Biochemist: Which surface does this 66-residue minibinder cover on its target, the ComF family protein from Aminicella lysinilytica?

The target sequence is: MLRCAEYGIYERTLIFSLKYNGKKYIARDIAAMMKDRLALAGVDYDVIVPVPMNHDKEQTRGFNQTSLIGKYLAKATGKDFSPGALRRTKNTAPMRGLSPTEREINVRGCFVADEKCREKLRGRRVLLLDDFYTTGATALECYRAMTPDEPADVIFIAFAAKY

The starting binder is: MIYIAWFKSKLRDRLVARFFPDADLRDVEFLGVDPNDDGSVTLTLVLKSGEVLVRRVTREEYDAAR

Here is the predicted structure of the unmutated complex.
Amino acid sequence: MLRCAEYGIYERTLIFSLKYNGKKYIARDIAAMMKDRLALAGVDYDVIVPVPMNHDKEQTRGFNQTSLIGKYLAKATGKDFSPGALRRTKNTAPMRGLSPTEREINVRGCFVADEKCREKLRGRRVLLLDDFYTTGATALECYRAMTPDEPADVIFIAFAAKY
Amino acid sequence: MIYIAWFKSKLRDRLVARFFPDADLRDVEFLGVDPNDDGSVTLTLVLKSGEVLVRRVTREEYDAAR
């Protein structure tokens, strides 16, 4: 697939630098790229919801990179930002080496919508944001968890490399 | 690579009906959108069965369907 080759090395370097070096200005650059891509795709949204980070990983890194990207995107666009709309309920086995079906089972039931945020999402166009995308299993489980909130739209965006 | 996909949207349903007319909307998991460097748009329809259908459309076709 041509797209993977033309993006992979630079985008991976940016994500690695953010994950392991904590460089907040890289998150701003990623948000700017997402803003431009959403505009080019003609995507309309009202509220940005970051995919919750695994708690153990957040403790190790000292920050949540997905939430930071979402914060900068919200600032750049004037859209609402709701980082607490979803919570991760349990840790999962590492995804490495799992088939798409096994990855889907691995994340099943790991996300819950925060009832306090329900009115912020009801009838709204929700942009679900993640920093890394492989099979979409996490995104689908997050989408399913938001169903009781009755959003009008759910759009997913990720800054990712496929291999 | 930045991925954009609709899990739920009236826009998604219009794009599916226009570009994948044989697909039943009840079978759709999500629709991926990838604007290409040459201005065309690659649409990736993922069905609940796991089946994947791909279509590349012109910018004009895409904008008219939005």
């Amino acid at each position: 697939m041509l797209r993977c080759a033309e993006y992979g090395i630079y985008e991976r370097t940016l994500i690695f630098s953010l994950k392991y070096n904590g460089k907040k200005y890289i998150a701003r650059d990623i948000a700017a790229m997402m803003k431009d891509r959403l505009a080019l795709a003609g995507v309309d949204y009202d509220v940005i919801v970051p995919v919750p980070m695994n708690h153990d990983k957040e403790q190790t890194r000292g920050f949540n990179q997905t939430s930071l990207i979402g914060k900068y995107l919200a600032k750049a666009t004037g859209k609402d930002f709701s980082p607490g709309a979803l919570r991760r309920t349990k840790n999962t086995a590492p995804m490495r080496g799992l088939s798409p079906t096994e990855r889907e089972i691995n994340v099943r039931g790991c996300f819950v919508a925060d009832e306090k945020c329900r009115e912020k999402l009801r009838g709204r166009r929700v942009l679900l944001l993640d920093d890394f995308y492989t099979t979409g299993a996490t995104a689908l489980e997050c989408y399913r968890a938001m169903t009781p909130d009755e959003p009008a739209d759910v759009i997913f965006i990720a800054f990712a490399a496929k291999y | 690579m930045i991925y954009i996909a609709w899990f739920k949207s009236k826009l998604r349903d219009r794009l599916v009906a226009r570009f994948f007319p044989d697909a039943d909307l009840r079978d759709v998991e999500f629709l991926g959108v990838d604007p290409n460097d040459d201005g065309s748009v690659t649409l990736t329809l993922v069905l609940k069965s796991g089946e994947v259908l791909v279509r590349r459309v012109t910018r004009e076709e895409y904008d008219a369907a939005r």

Structural biologist: A largely hydrophobic patch made of a strand and its flanking helices. The binder's first strand pairs with target V154, F156, A158 and A160 through backbone hydrogen bonds. Its side chains reach the target helix carrying M33 to A41 and the one carrying A139 to Y143. Every structure and binding effect here is computed, and none is measured.

Biochemist: The first step is V52S, in the binder's fourth strand, where valine has no steady target contact. Good idea or bad?

Structural biologist: Good idea: predicted affinity rises, and this becomes the incumbent, the best design so far. Serine makes no steady contact either, so the interface doesn't explain the gain.

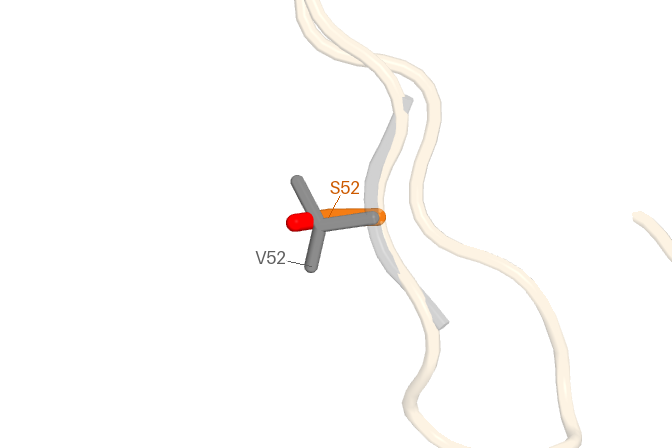
Binder V52S, with no target residue near enough to draw; close-ups show old side chains in gray, new ones in orange and target residues in blue. The close-ups each come from a single predicted structure, whose polar contacts are dashed; a bond that most other predictions lack is treated as absent in the text.

Biochemist: How does K8A+E29L look? Binder K8 packs against target Y143 and A152 and hydrogen-bonds to the backbones of P151 and V154. Binder E29 touches target L140 and forms a salt bridge with R144.

Structural biologist: Poor; predicted binding deteriorates sharply. No reliable bound arrangement emerges, so I can't describe new contacts or divide the blame.

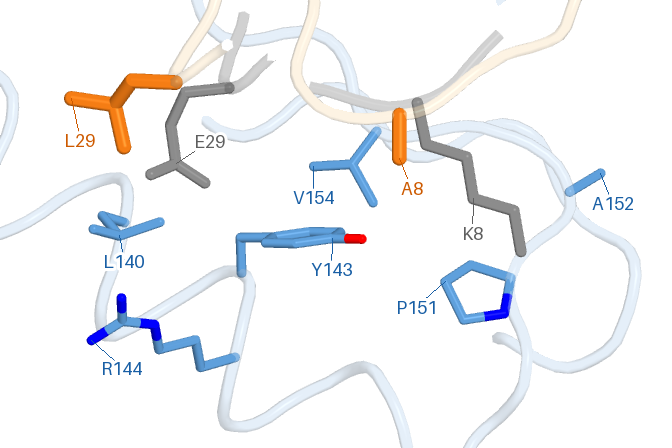
Binder K8A+E29L beside target L140, Y143, R144, P151, A152 and V154.

Biochemist: Binder Y62, in the second helix, rests on target A41 and hydrogen-bonds to its backbone. Would Y62F leave binding unaffected?

Structural biologist: No, modelled binding drops a long way. Phenylalanine lacks the hydroxyl for that bond and only grazes A41, though that may not be the whole explanation.

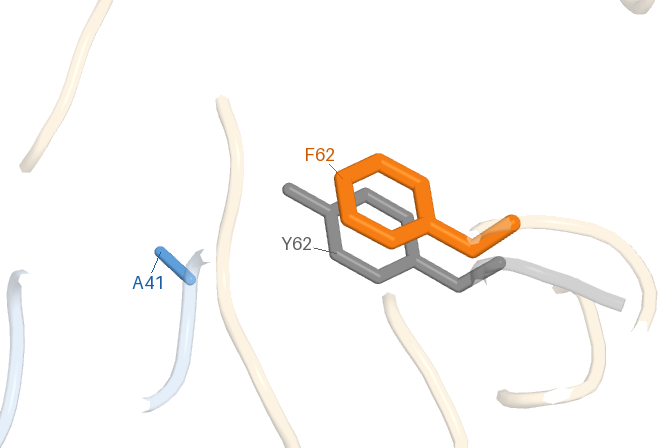
Binder Y62F beside target A41.

Biochemist: Binder D34, in the second strand, forms a salt bridge with target R37. How does D34N stack up against the incumbent?

Structural biologist: Behind it in the predictions. Asparagine holds no steady target contact. It is similar in size but neutral, which suggests the charge helps hold the arginine.

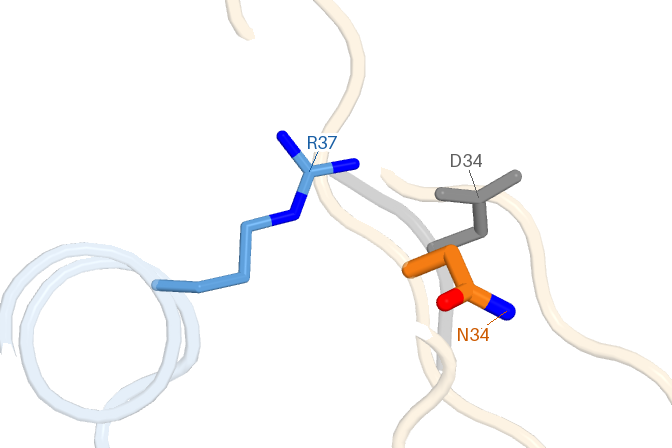
Binder D34N beside target R37.

Biochemist: F7Y+D34V changes that aspartate along with binder F7, which sits among target A139, L140, Y143, V154 and F156. Upgrade or downgrade?

Structural biologist: A large predicted downgrade. Tyrosine keeps those neighbours, but valine loses the salt bridge. Binder I4 trades target R37 for V43, and binder M1 gains packing on target A160. A hydroxyl in a greasy pocket could add to the cost of the lost charge, but the effects aren't separated.

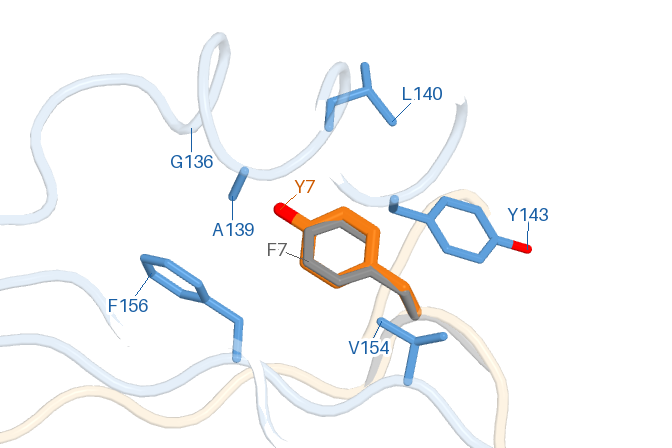
Binder F7Y among target G136, A139, L140, Y143, V154 and F156.

Biochemist: Would I regret ordering S9D+E29G? Binder S9, in a loop, lies against target D153, and binder E29 meets target L140 and R144.

Structural biologist: Probably; computed binding gets much worse, with no trustworthy placement of the binder. Aspartate might repel D153, while glycine removes the side chain touching L140 and may loosen the strand. Either could contribute.

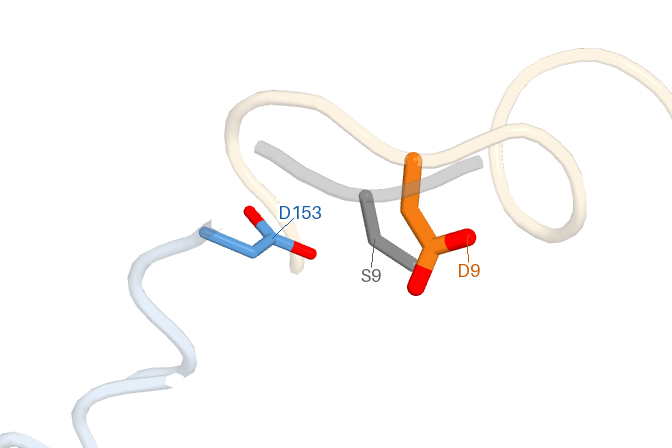
Binder S9D beside target D153.

Biochemist: Binder A5 pairs with target F156 through the backbone. Is A5V a good idea?

Structural biologist: A bad one; predicted binding drops. The backbone bond survives, so the contacts give no clear cause. A branched side chain may be too bulky here.

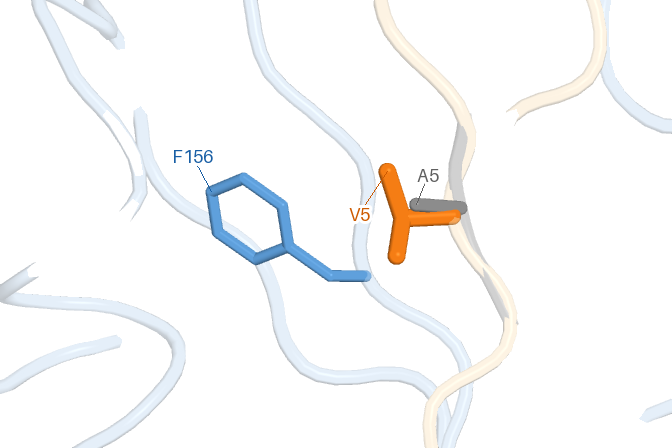
Binder A5V beside target F156.

Biochemist: How does D34E look, at the binder's salt bridge to target R37?

Structural biologist: Poor, as modelled binding weakens. Glutamate loses the bridge and merely brushes target K162. Charge alone seems insufficient; aspartate's shorter reach probably matters too.

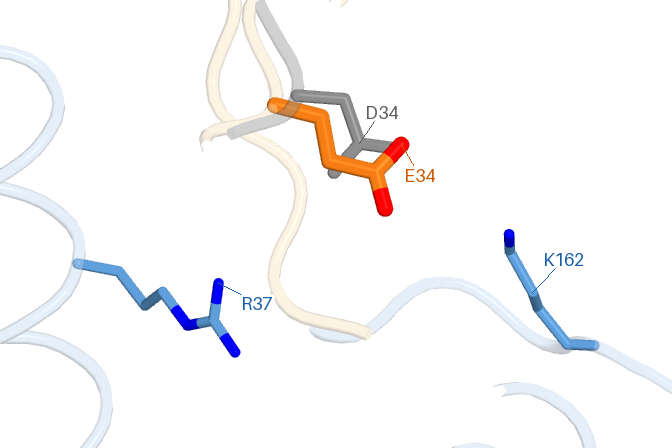
Binder D34E with target R37 and K162.

Biochemist: Back to binder Y62, which packs on target A41 and bonds to its backbone. Is it true that Y62L leaves binding unaffected?

Structural biologist: Yes, essentially, in the predictions, and the incumbent stays. Leucine also loses the bond and hardly reaches A41. So the missing bond alone can't account for phenylalanine's large loss, and the contacts don't explain the difference.

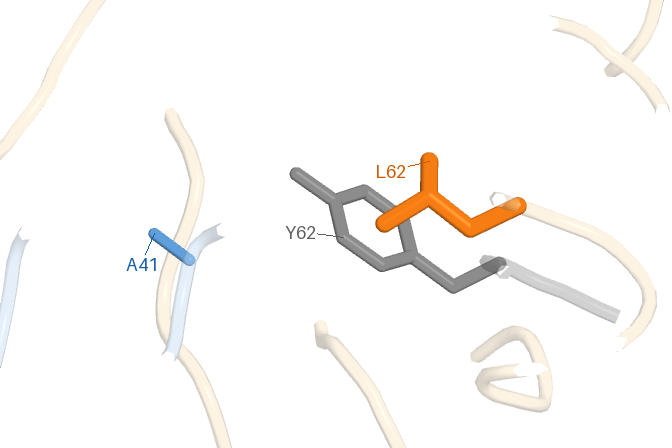
Binder Y62L beside target A41.

Biochemist: How does K8G stack up? The binder's lysine lies against target Y143 and A152, with hydrogen bonds to P151 and V154.

Structural biologist: Far behind, by prediction, and without a dependable bound structure. This substitution stands alone, so position 8 appears important. Glycine gives up the long side chain and may also make the strand too flexible to pair well.

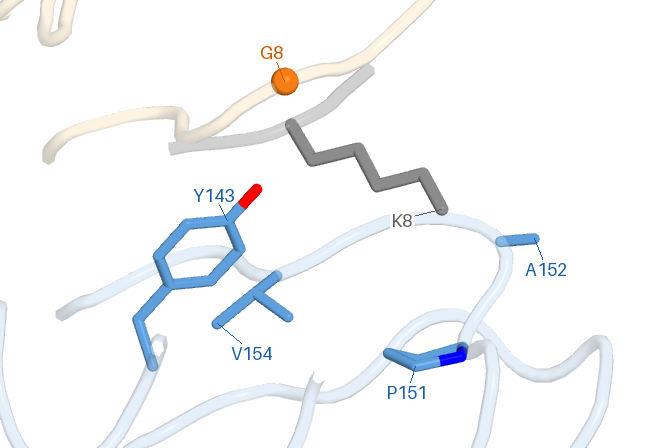
Binder K8G beside target Y143, P151, A152 and V154.

Biochemist: Is L11F+P35A an upgrade or a downgrade? Binder L11, in the first helix, grazes target G42. Binder P35 packs against target R37, L40 and A41, and its backbone hydrogen-bonds to R37.

Structural biologist: A predicted downgrade. Phenylalanine finds no steady contact and alanine keeps only L40, although binder R66 gains a salt bridge with target D44. Losing the proline's fit against the helix is a plausible cause, but neither substitution is tested alone.

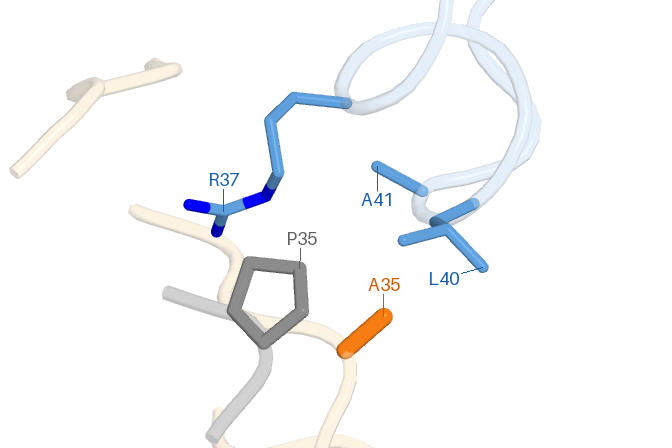
Binder P35A beside target R37, L40 and A41.

Biochemist: Would I regret F7M+R59F? Binder F7 fills the pocket by target L140 and F156, and binder R59, in the second helix, hydrogen-bonds to the backbone of target L40.

Structural biologist: Probably; expected binding is much worse. Methionine keeps the pocket contacts, and binder M1 gains packing on target A160. Phenylalanine at 59 can't make the hydrogen bond and scarcely meets L40, which makes it the likelier suspect.

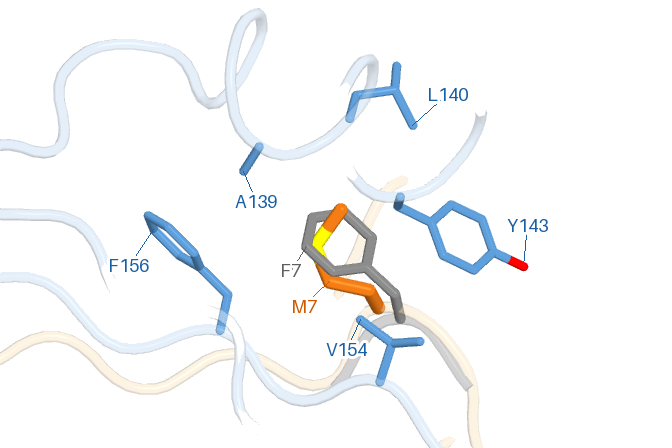
Binder F7M among target A139, L140, Y143, V154 and F156.

Biochemist: E29Q changes the binder glutamate that touches target L140 and pairs with R144. Good idea or bad?

Structural biologist: Good idea; predicted affinity rises, and E29Q joins V52S in the incumbent. Glutamine stays on L140 without the salt bridge, so that bridge appears dispensable. A neutral side chain of the same length may sit more comfortably beside leucine.

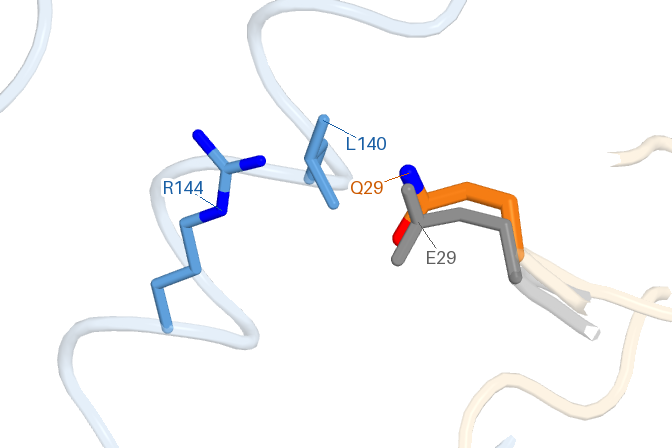
Binder E29Q beside target L140 and R144.

Biochemist: How does W6L+F7M look? Binder W6 lies on target V43 and I155, and binder F7 occupies the pocket by target L140 and F156.

Structural biologist: Promising: modelled binding improves, and both are carried forward. Leucine keeps only I155, while methionine retains the pocket contacts. Elsewhere, binder Y3 shifts from target F156 to A160, and binder Y62 and R66 pick up packing on target A41 and G42. Binder M1 loses a hydrogen bond to target E11, and binder V33 leaves target A41.

Slimmer side chains may let the binder settle differently, though neither earns the credit alone. Since methionine is tolerated here, suspicion over the earlier pair falls further on R59F.

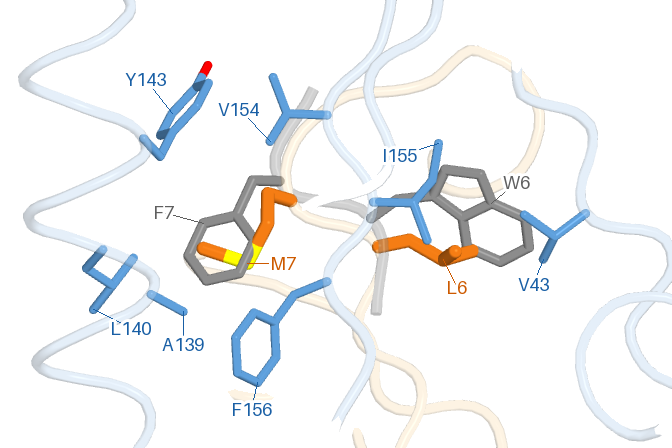
Binder W6L+F7M with target V43, A139, L140, Y143, V154, I155 and F156.

Biochemist: The binder's D37 is in a loop with no steady target contact. Would D37Q leave binding unaffected?

Structural biologist: Yes, computed binding is about the same, and the incumbent stays. Glutamine has no steady partner either, so this charge seems to matter little.

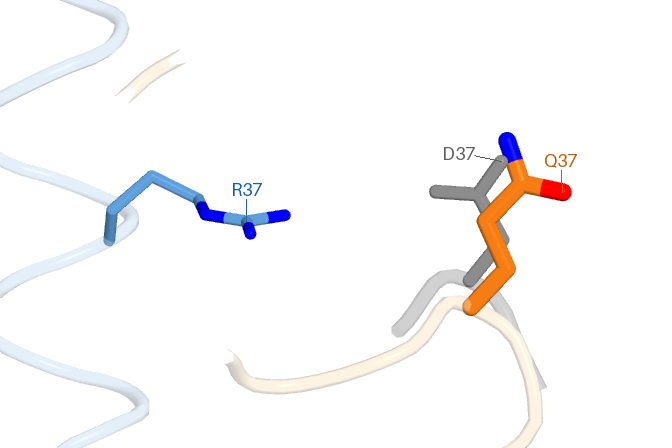
Binder D37Q near target R37.

Biochemist: Binder F30, in the second strand, just brushes target Y133 and L140. How does F30L stack up?

Structural biologist: Roughly level in predicted binding, so it isn't kept. Leucine loses those glancing contacts, which presumably contribute little.

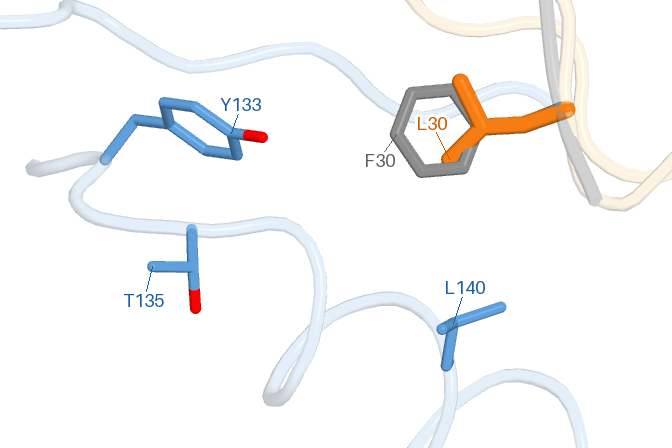
Binder F30L near target Y133, T135 and L140.

Biochemist: Binder K10, in the first helix, barely reaches target D153. Is K10N an upgrade or a downgrade?

Structural biologist: Neither; it's a sideways move in the predictions, and the incumbent stands. Asparagine grazes D153 too, suggesting the lysine's charge gains little from that acid.

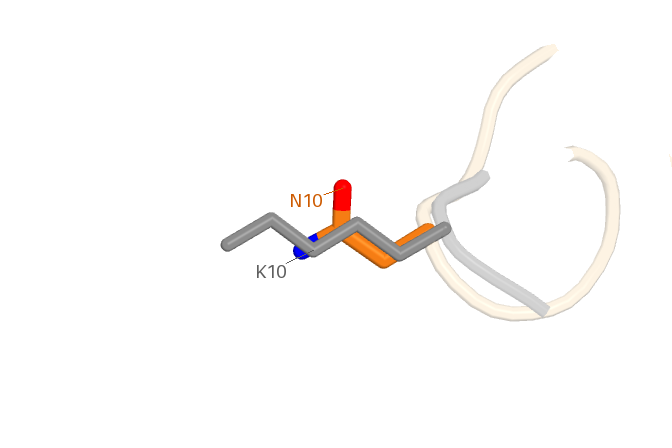
Binder K10N, with no target residue near enough to draw.

Biochemist: Would I regret I2W? Binder I2 nestles among target M33, M34, R37, I157 and F159.

Structural biologist: Probably; predicted binding gets worse. Tryptophan reaches target E11, I30 and A158 as well, but loses I157. The large ring may fit this hollow less snugly despite touching more of the target.

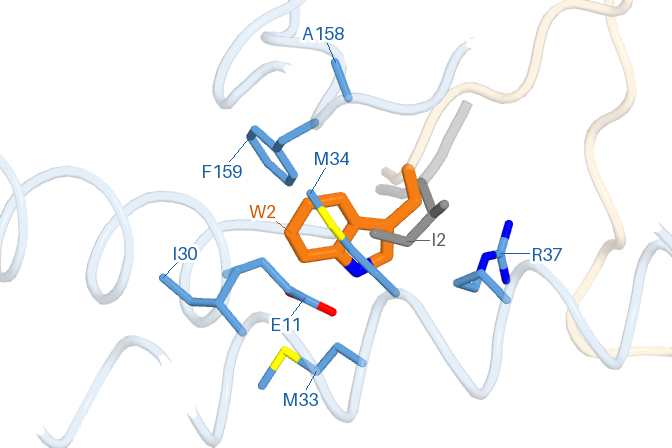
Binder I2W among target E11, I30, M33, M34, R37, A158 and F159.

Biochemist: Which design comes out best overall?

Structural biologist: The one carrying W6L+F7M+E29Q+V52S. It is predicted to bind far better than the start, with a confidently modelled interface.

Its sequence is: MIYIALMKSKLRDRLVARFFPDADLRDVQFLGVDPNDDGSVTLTLVLKSGESLVRRVTREEYDAAR

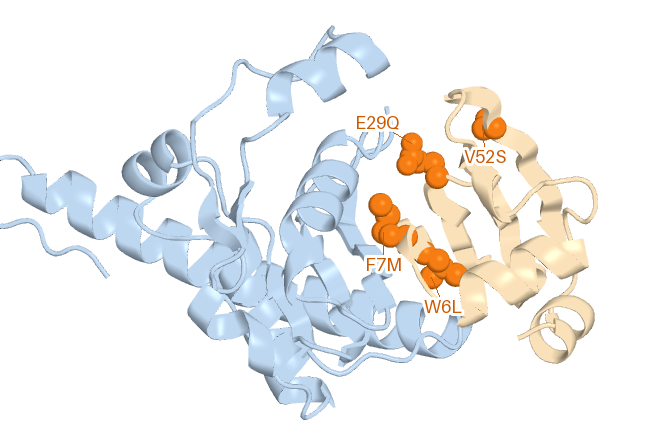
The final complex, with the target in pale blue, the binder in pale orange and the side chains that differ from the start as orange spheres.

Biochemist: So what does this target want from a binder?

Structural biologist: The predictions favor a binder strand paired along target V154 to A160, with hydrophobic side chains of suitable size. That means isoleucine over tryptophan at binder position 2, alanine over valine at 5, and leucine with methionine at 6 and 7, a gain seen only as a pair. They favor keeping lysine at 8, against target Y143 and P151, and neutral glutamine at 29, against target L140.

Along the target helix from R37 to A41, they favor binder D34 for its salt bridge and, less certainly, binder P35 and R59. Binder position 62 takes tyrosine or leucine. Serine is favored at 52 for reasons the contacts don't reveal, while binder positions 10, 30 and 37 tolerate the substitutions tried. The things to avoid are glycine at 8, phenylalanine at 62, extra bulk at 2 or 5, and changing the charge or reach of the aspartate that holds target R37.